How does a small protein hold on to a surface that mixes exposed strand backbone, greasy side chains and scattered charges? Each calls for different chemistry, and one fold has to supply it. That is the problem posed by our target, a FAS1-like dehydratase domain-containing protein from Bacillales.

Here is the target: MSLELFKPFIGVESKPVKNEVEKGAIRKFADAIGDPNPVYRDEEFAKTTRYGRIIAPPTFSRTFEYGKIEGLSYKQEGLIHGEQQFEYYKPIYAGDVLYCSTKLADAYEREGKLGKMIFLVYEQKGVNEAGETVFIARSNIIYRG

Here is the starting minibinder, 63 residues long: RSLKVTMPFEPTEKNELPASLSPDSPAGRAYLKRNAELYREANRELVEFFDELERERERERER

Predicted complex (target, then binder):
């Protein structure tokens, strides 16, 4: 696997995908991670909070559809998932519609103990109907060359 | 404003488990349990950030 495969796609973003944020999906996600916080499931409780309504756990963005970067294809074997970062500007509310996309933000090489390694930085973004960015998430993927 | 929270990337879908782990095995269940703990911790931190951000907005409106 060569860094040259990825270079043409640096800065290339997928076509945004519409994601509807449903209370049921929020509840299922919160259940799956064992988070009992009533703000994710109890409308009456949520009304008493500063949010005023049900919100999704911030990491719920992992469940969204982000589309695919056109023309970018590579073998998935040997990929190592590094770190993930979440940058949130505002909560995700039940009933929101978010347009989500992914971008190859960077690709670079490093010389490691076991030889050359290729680092892929993906940046995922969710934008609401008002055009406001709600979150940006970044993931590092490492491929031994 | 925004808050950046960094955590180890942990797959949350069964298709992302290492090939040697079954979700029904003790090792697979431990992996998923640890993953869920990391998610809950990140969520707590981010929710606390949202609470503080709204508190600041309320103070601004009171002037």

Every structure and every change in binding here is a prediction, not a measurement. We compare each trial with the current lead, the best design up to that point.

## Trial 1: Glu54 to Tyr

Let's talk about swapping Glu54, a binder helix residue resting against the target's Arg50, to Tyr. Predicted binding hardly changes, so we keep the starting design. Tyr also meets Arg50, whose salt bridge moves from the binder's Glu58 to Asp51, perhaps an even trade.

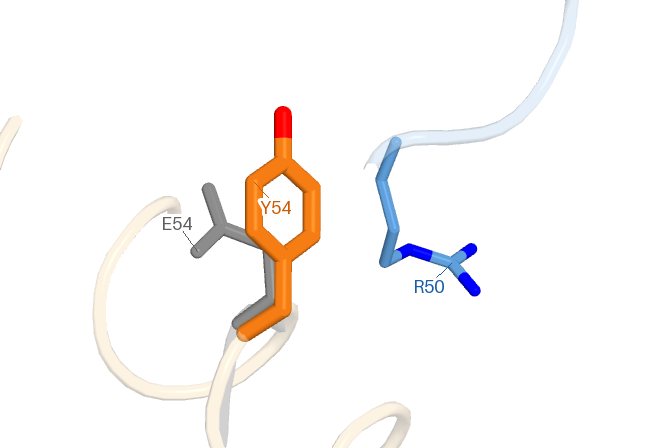
Glu54 to Tyr beside target Arg50, with the old side chain gray, the new one orange and target residues blue. Dashes in these pictures mark polar contacts in a single prediction; a bond that most other predictions lack is treated as absent in the text.

## Trial 2: Strand, loop and helix

We swap Leu3 to Phe, Phe9 to Leu, Ala19 to Glu and Glu54 to Met. Leu3 pairs backbones with target Tyr88, Phe9 contacts target Arg62, His81 and Gly82, Ala19 has no steady partner, and Glu54 meets target Arg50.

This variant's predicted affinity rises sharply, and it becomes the current lead. Phe3 keeps the pairing, Leu9 only grazes Gly82, Glu19 stays free, and Met54 adds target Tyr51. Binder Asn43 gains a hydrogen bond to target Asp35. We cannot credit any single swap.

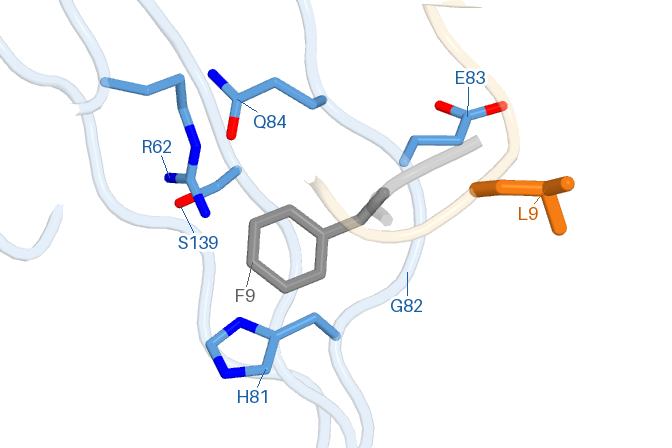
Phe9 to Leu near target Arg62, His81 and Gly82.

## Trial 3: Leu53 to Phe

Leu53, on the binder's helix, brushes target Tyr89. The predicted effect of swapping it to Phe is strongly detrimental, so Leu stays. Phe touches Tyr89 just as lightly, while binder Thr6 loses its hydrogen bond to target Gln85. The local contacts don't explain so large a drop.

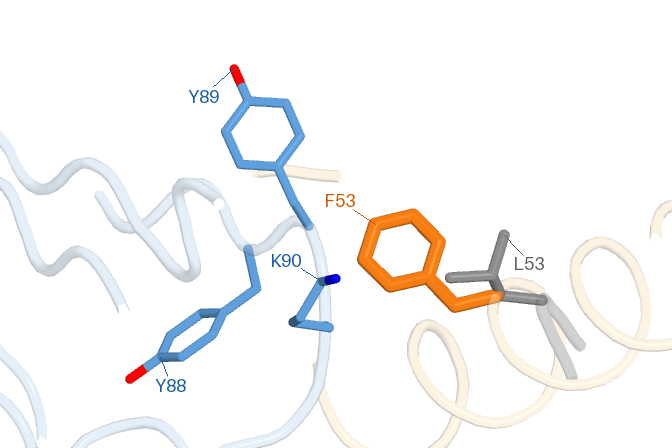
Leu53 to Phe near target Tyr88, Tyr89 and Lys90.

## Trial 4: Phe49 to Ala

A helical turn away, binder Phe49 grazes target Tyr88 and Tyr89. The sequence containing Ala here is predicted to bind more loosely, and we drop it. Ala has no steady target contact. The ring may have helped brace the binder itself.

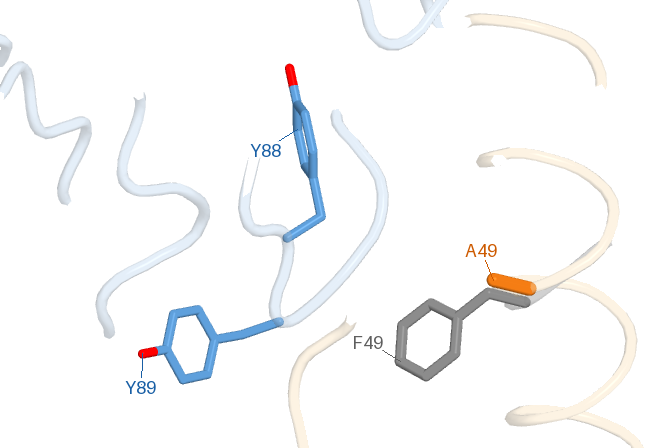
Phe49 to Ala beside target Tyr88 and Tyr89.

## Trial 5: Asn43 to Val

Let's turn to Asn43 to Val. This binder helix residue hydrogen-bonds to target Asp35 and Thr59 and lies against Pro57 and Pro58. The swap badly hurts predicted binding, so Asn stays. The binder can no longer be placed reliably, plausibly because Val cannot supply the amide's hydrogen bonds.

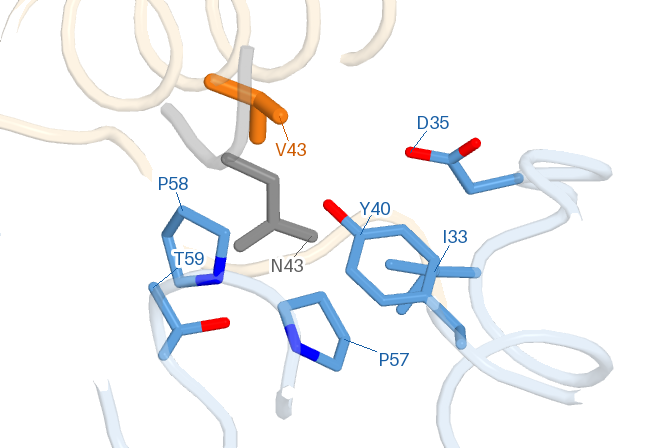
Asn43 to Val among target Asp35, Pro57, Pro58 and Thr59.

## Trial 6: Swaps along the chain

We swap Val5 to Ala, Glu16 to Val, Arg40 to Gln and Phe50 to Thr. Val5 pairs with target Phe86, Glu16 has no steady partner, Arg40 hydrogen-bonds to target Ile33's backbone, and Phe50 nestles among target Tyr51, Pro58, Tyr88, Lys90 and Pro91.

Predicted affinity falls far below the current lead's, and we discard the variant. No trustworthy complex emerges. Losing the Phe50 ring is a suspect, but the swaps are confounded.

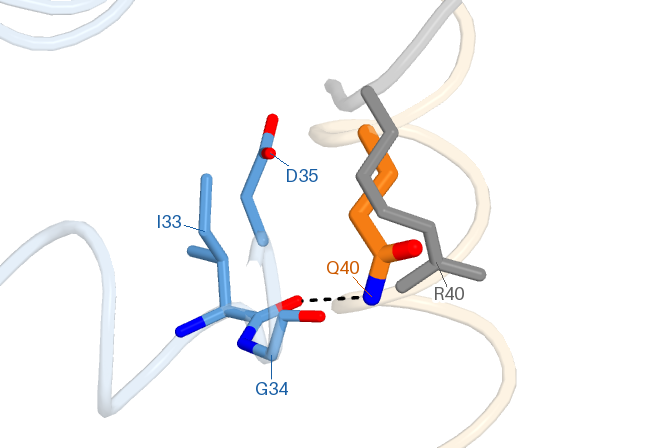
Arg40 to Gln beside target Ile33, Gly34 and Asp35.

## Trial 7: Glu16 to Arg

In the current lead, loop residue Glu16 holds nothing on the target steadily. The predicted effect of swapping it to Arg is strongly favorable, giving us a new lead.

Arg only skims target Gly78, Leu79 and Ile80, but its neighbors engage. Binder Pro11 meets target Ile142, Glu13 forms a salt bridge with target Arg144, and Asn15 pairs backbones with target His81. The gain probably comes from the loop settling differently.

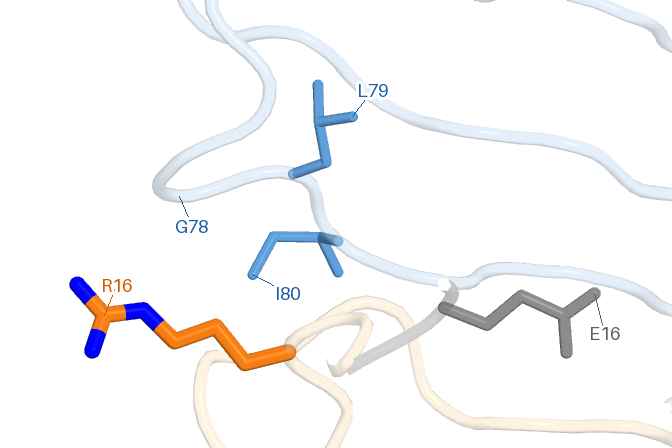
Glu16 to Arg near target Gly78, Leu79 and Ile80, with the old binder overlaid on the new pose.

## Trial 8: Ser2 to Met

Just before the binder's strand, Ser2 hydrogen-bonds to target Glu87 and touches Tyr89. The sequence containing Met is predicted to bind much more loosely, so Ser stays. Met touches Glu87 without the hydrogen bond, and binder Asn15 loses its backbone pairing. The small hydroxyl may help pin the strand's end.

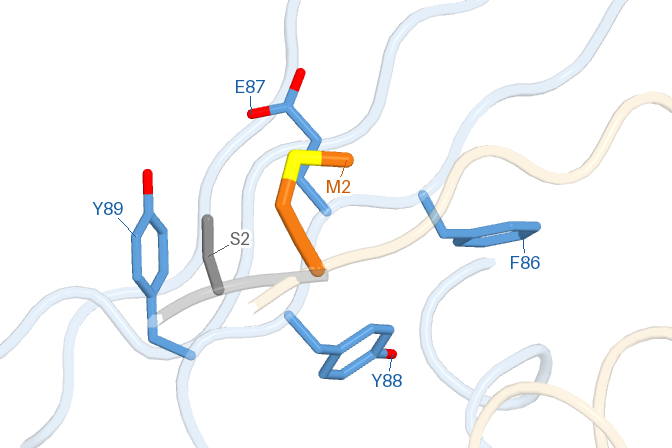
Ser2 to Met near target Glu87 and Tyr89.

## Trial 9: Leu9 to Phe

Let's consider returning loop residue Leu9, now against target His81 and Gly82, to Phe. Predicted binding is about the same, and we keep Leu. The ring adds target Gln84, but binder Asn43 loses its bond to target Asp35, so gains and losses may cancel.

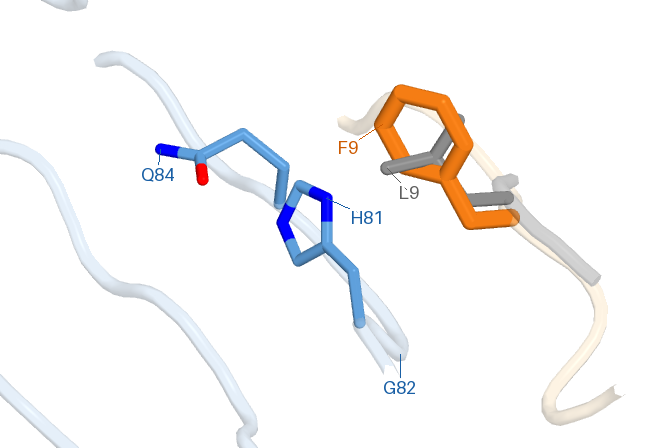
Leu9 to Phe beside target His81, Gly82 and Gln84.

## Trial 10: The long loop

We swap Glu10 to Asp, Leu17 to Ile, Leu21 to Lys and Asp24 to Pro. Glu10 brushes target His81, Leu17 contacts target Leu79, His81 and Ile141, Leu21 leans on target Arg62, and Asp24 forms a salt bridge with target Lys28.

This variant's predicted affinity decreases, and the current lead stands. Asp10 and Ile17 preserve their contacts, but Lys21 only grazes Arg62 and Pro24 loses the bridge. Less favorable electrostatics may contribute, though no swap is isolated.

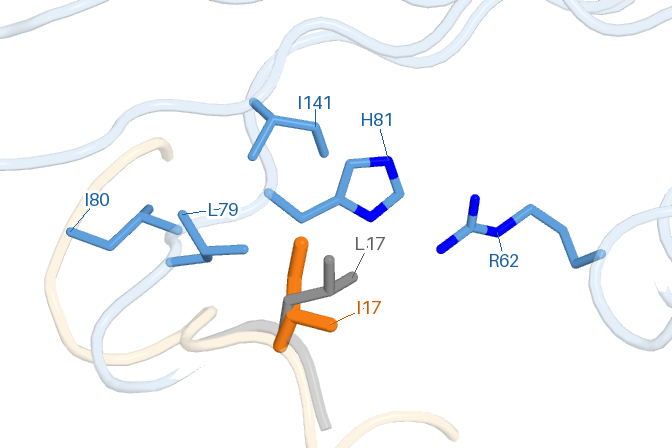
Leu17 to Ile among target Leu79, Ile80, His81 and Ile141.

## Trial 11: Phe50 to Tyr

Binder Phe50 reaches from the helix into the pocket around target Tyr51, Pro58 and Tyr88. The predicted effect of swapping it to Tyr is severely detrimental, so Phe stays. There is no dependable bound arrangement. Presumably the pocket lacks room or a partner for the added hydroxyl.

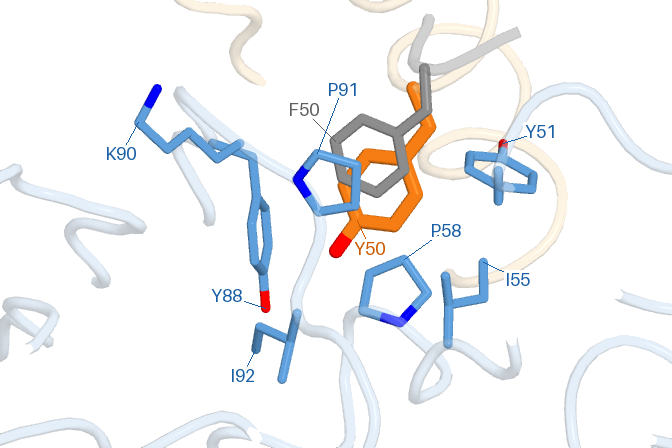
Phe50 to Tyr among target Tyr51, Pro58, Tyr88 and Pro91.

## Trial 12: Lys4 to Trp

Lys4, on the binder's strand, lies against target Glu87. The sequence containing Trp is predicted to bind far more loosely and is set aside. Trp meets target Glu83 and Gln85 instead, and binder Phe3 loses its backbone bond to target Tyr88. The bulky ring seems to disturb strand pairing.

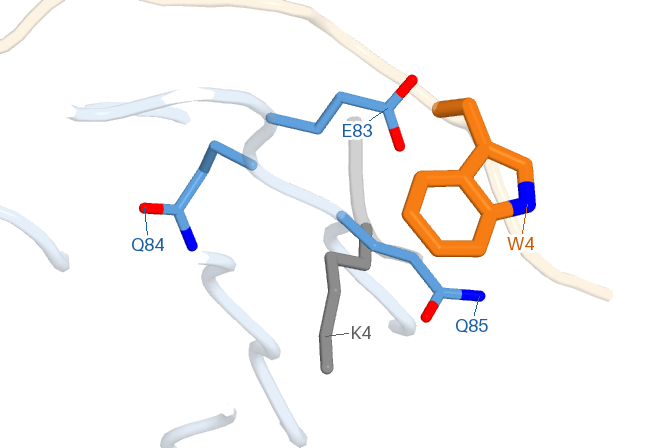
Lys4 to Trp near target Glu83, Gln84 and Gln85, with the old binder overlaid on the new pose.

## Trial 13: Tyr31 to Phe

Let's talk about Tyr31 to Phe, at a binder helix position that touches and hydrogen-bonds to target His81. The swap helps predicted binding and joins the current lead. Phe keeps the ring contact without the bond. Perhaps that bond never repaid the cost of stripping water from the hydroxyl.

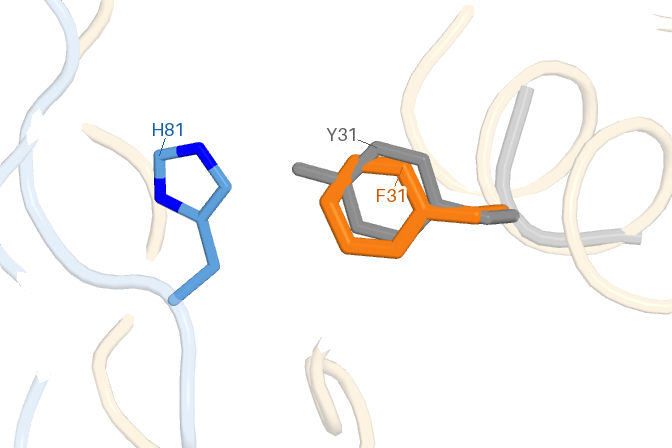
Tyr31 to Phe beside target His81.

## Trial 14: Both ends of the binder

We swap Ser2 to Gly, Met7 to Leu, Leu46 to Lys and Arg55 to Tyr. Ser2 bonds to target Glu87, Met7 contacts target Gln84 and Phe86, Leu46 covers target Pro58, Phe86 and Tyr88, and Arg55 sits against target Arg50.

The variant's predicted affinity declines, so we keep none of these. Gly2 bonds to Glu87 through its backbone and Tyr55 still meets Arg50, but Leu7 loses Phe86 and Lys46 disengages. Lost hydrophobic packing is a plausible shared cause.

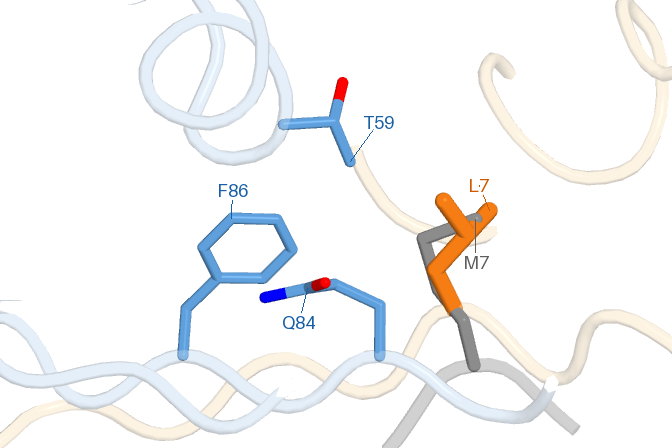
Met7 to Leu near target Thr59, Gln84 and Phe86.

## Trial 15: Loop and helix positions

We swap Ser2 to Ile, Leu9 to Gln, Arg40 to His and Phe50 to Trp. On the target, the old residues contact, respectively, Glu87 and Tyr89, His81 and Gly82, Ile33 through Asp35, and the pocket around Pro58.

The combined effect on predicted binding is strongly detrimental, and the current lead remains. Gln9 gains a hydrogen bond to His81, but Ile2 and His40 lose theirs, and Trp50 retains only target Tyr51 and Pro91. Trp may be too large, though any of these swaps could contribute.

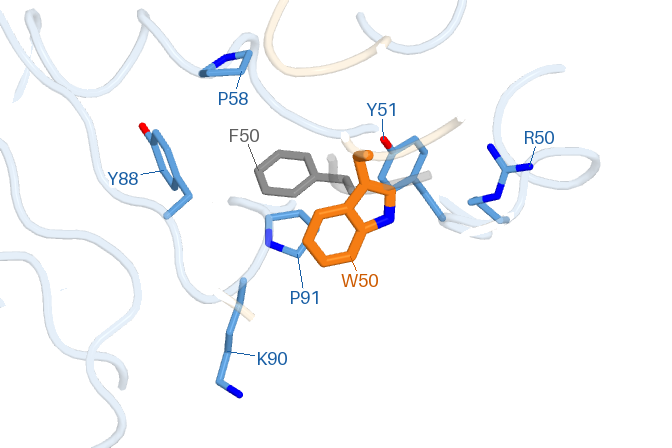
Phe50 to Trp among target Tyr51, Pro58, Tyr88 and Pro91.

## Trial 16: Asn15 to Leu

Binder loop residue Asn15 pairs backbones with target His81. The sequence containing Leu is predicted to bind more loosely, so Asn stays. Leu makes no steady contact, and binder Leu17 loses target Ile141. Asn may favor the loop shape that presents this backbone.

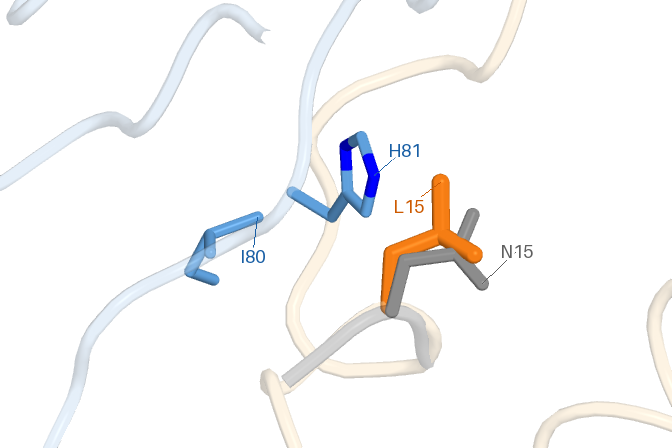
Asn15 to Leu near target Ile80 and His81.

## What this target wants

The best design comes from trial 13 and carries Leu3 to Phe, Phe9 to Leu, Glu16 to Arg, Ala19 to Glu, Tyr31 to Phe and Glu54 to Met. Its interface is confidently modelled, and it is predicted to bind far better than the start.

Here is its sequence: RSFKVTMPLEPTEKNRLPESLSPDSPAGRAFLKRNAELYREANRELVEFFDELMRERERERER

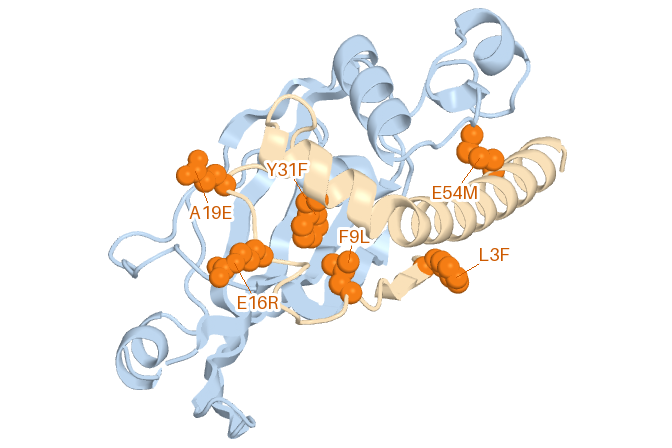
The final complex, with the target pale blue, the binder pale orange and side chains that differ from the start as orange spheres.

The predictions favor a binder strand whose positions 3, 5 and 7 pair backbones with target Tyr88, Phe86 and Gln84, with a small, polar Ser at position 2. On the binder's helix, they favor an amide at 43 for target Asp35 and Thr59, and a plain Phe at 50 for the pocket. They also prefer Phe at 31 and 49, Leu at 53 and, on less direct evidence, a hydrophobic residue at 46 and Arg at 40. In the loop, they favor Asn15 and Arg16, apparently for shape, while position 9 accepts Leu or Phe.

The predictions argue against extra bulk at binder positions 2, 4 and 53, a hydroxyl on the ring at 50, and greasy replacements for Asn15 or Asn43. Even residues with only glancing target contact deserve care, since swapping them can move predicted binding a long way.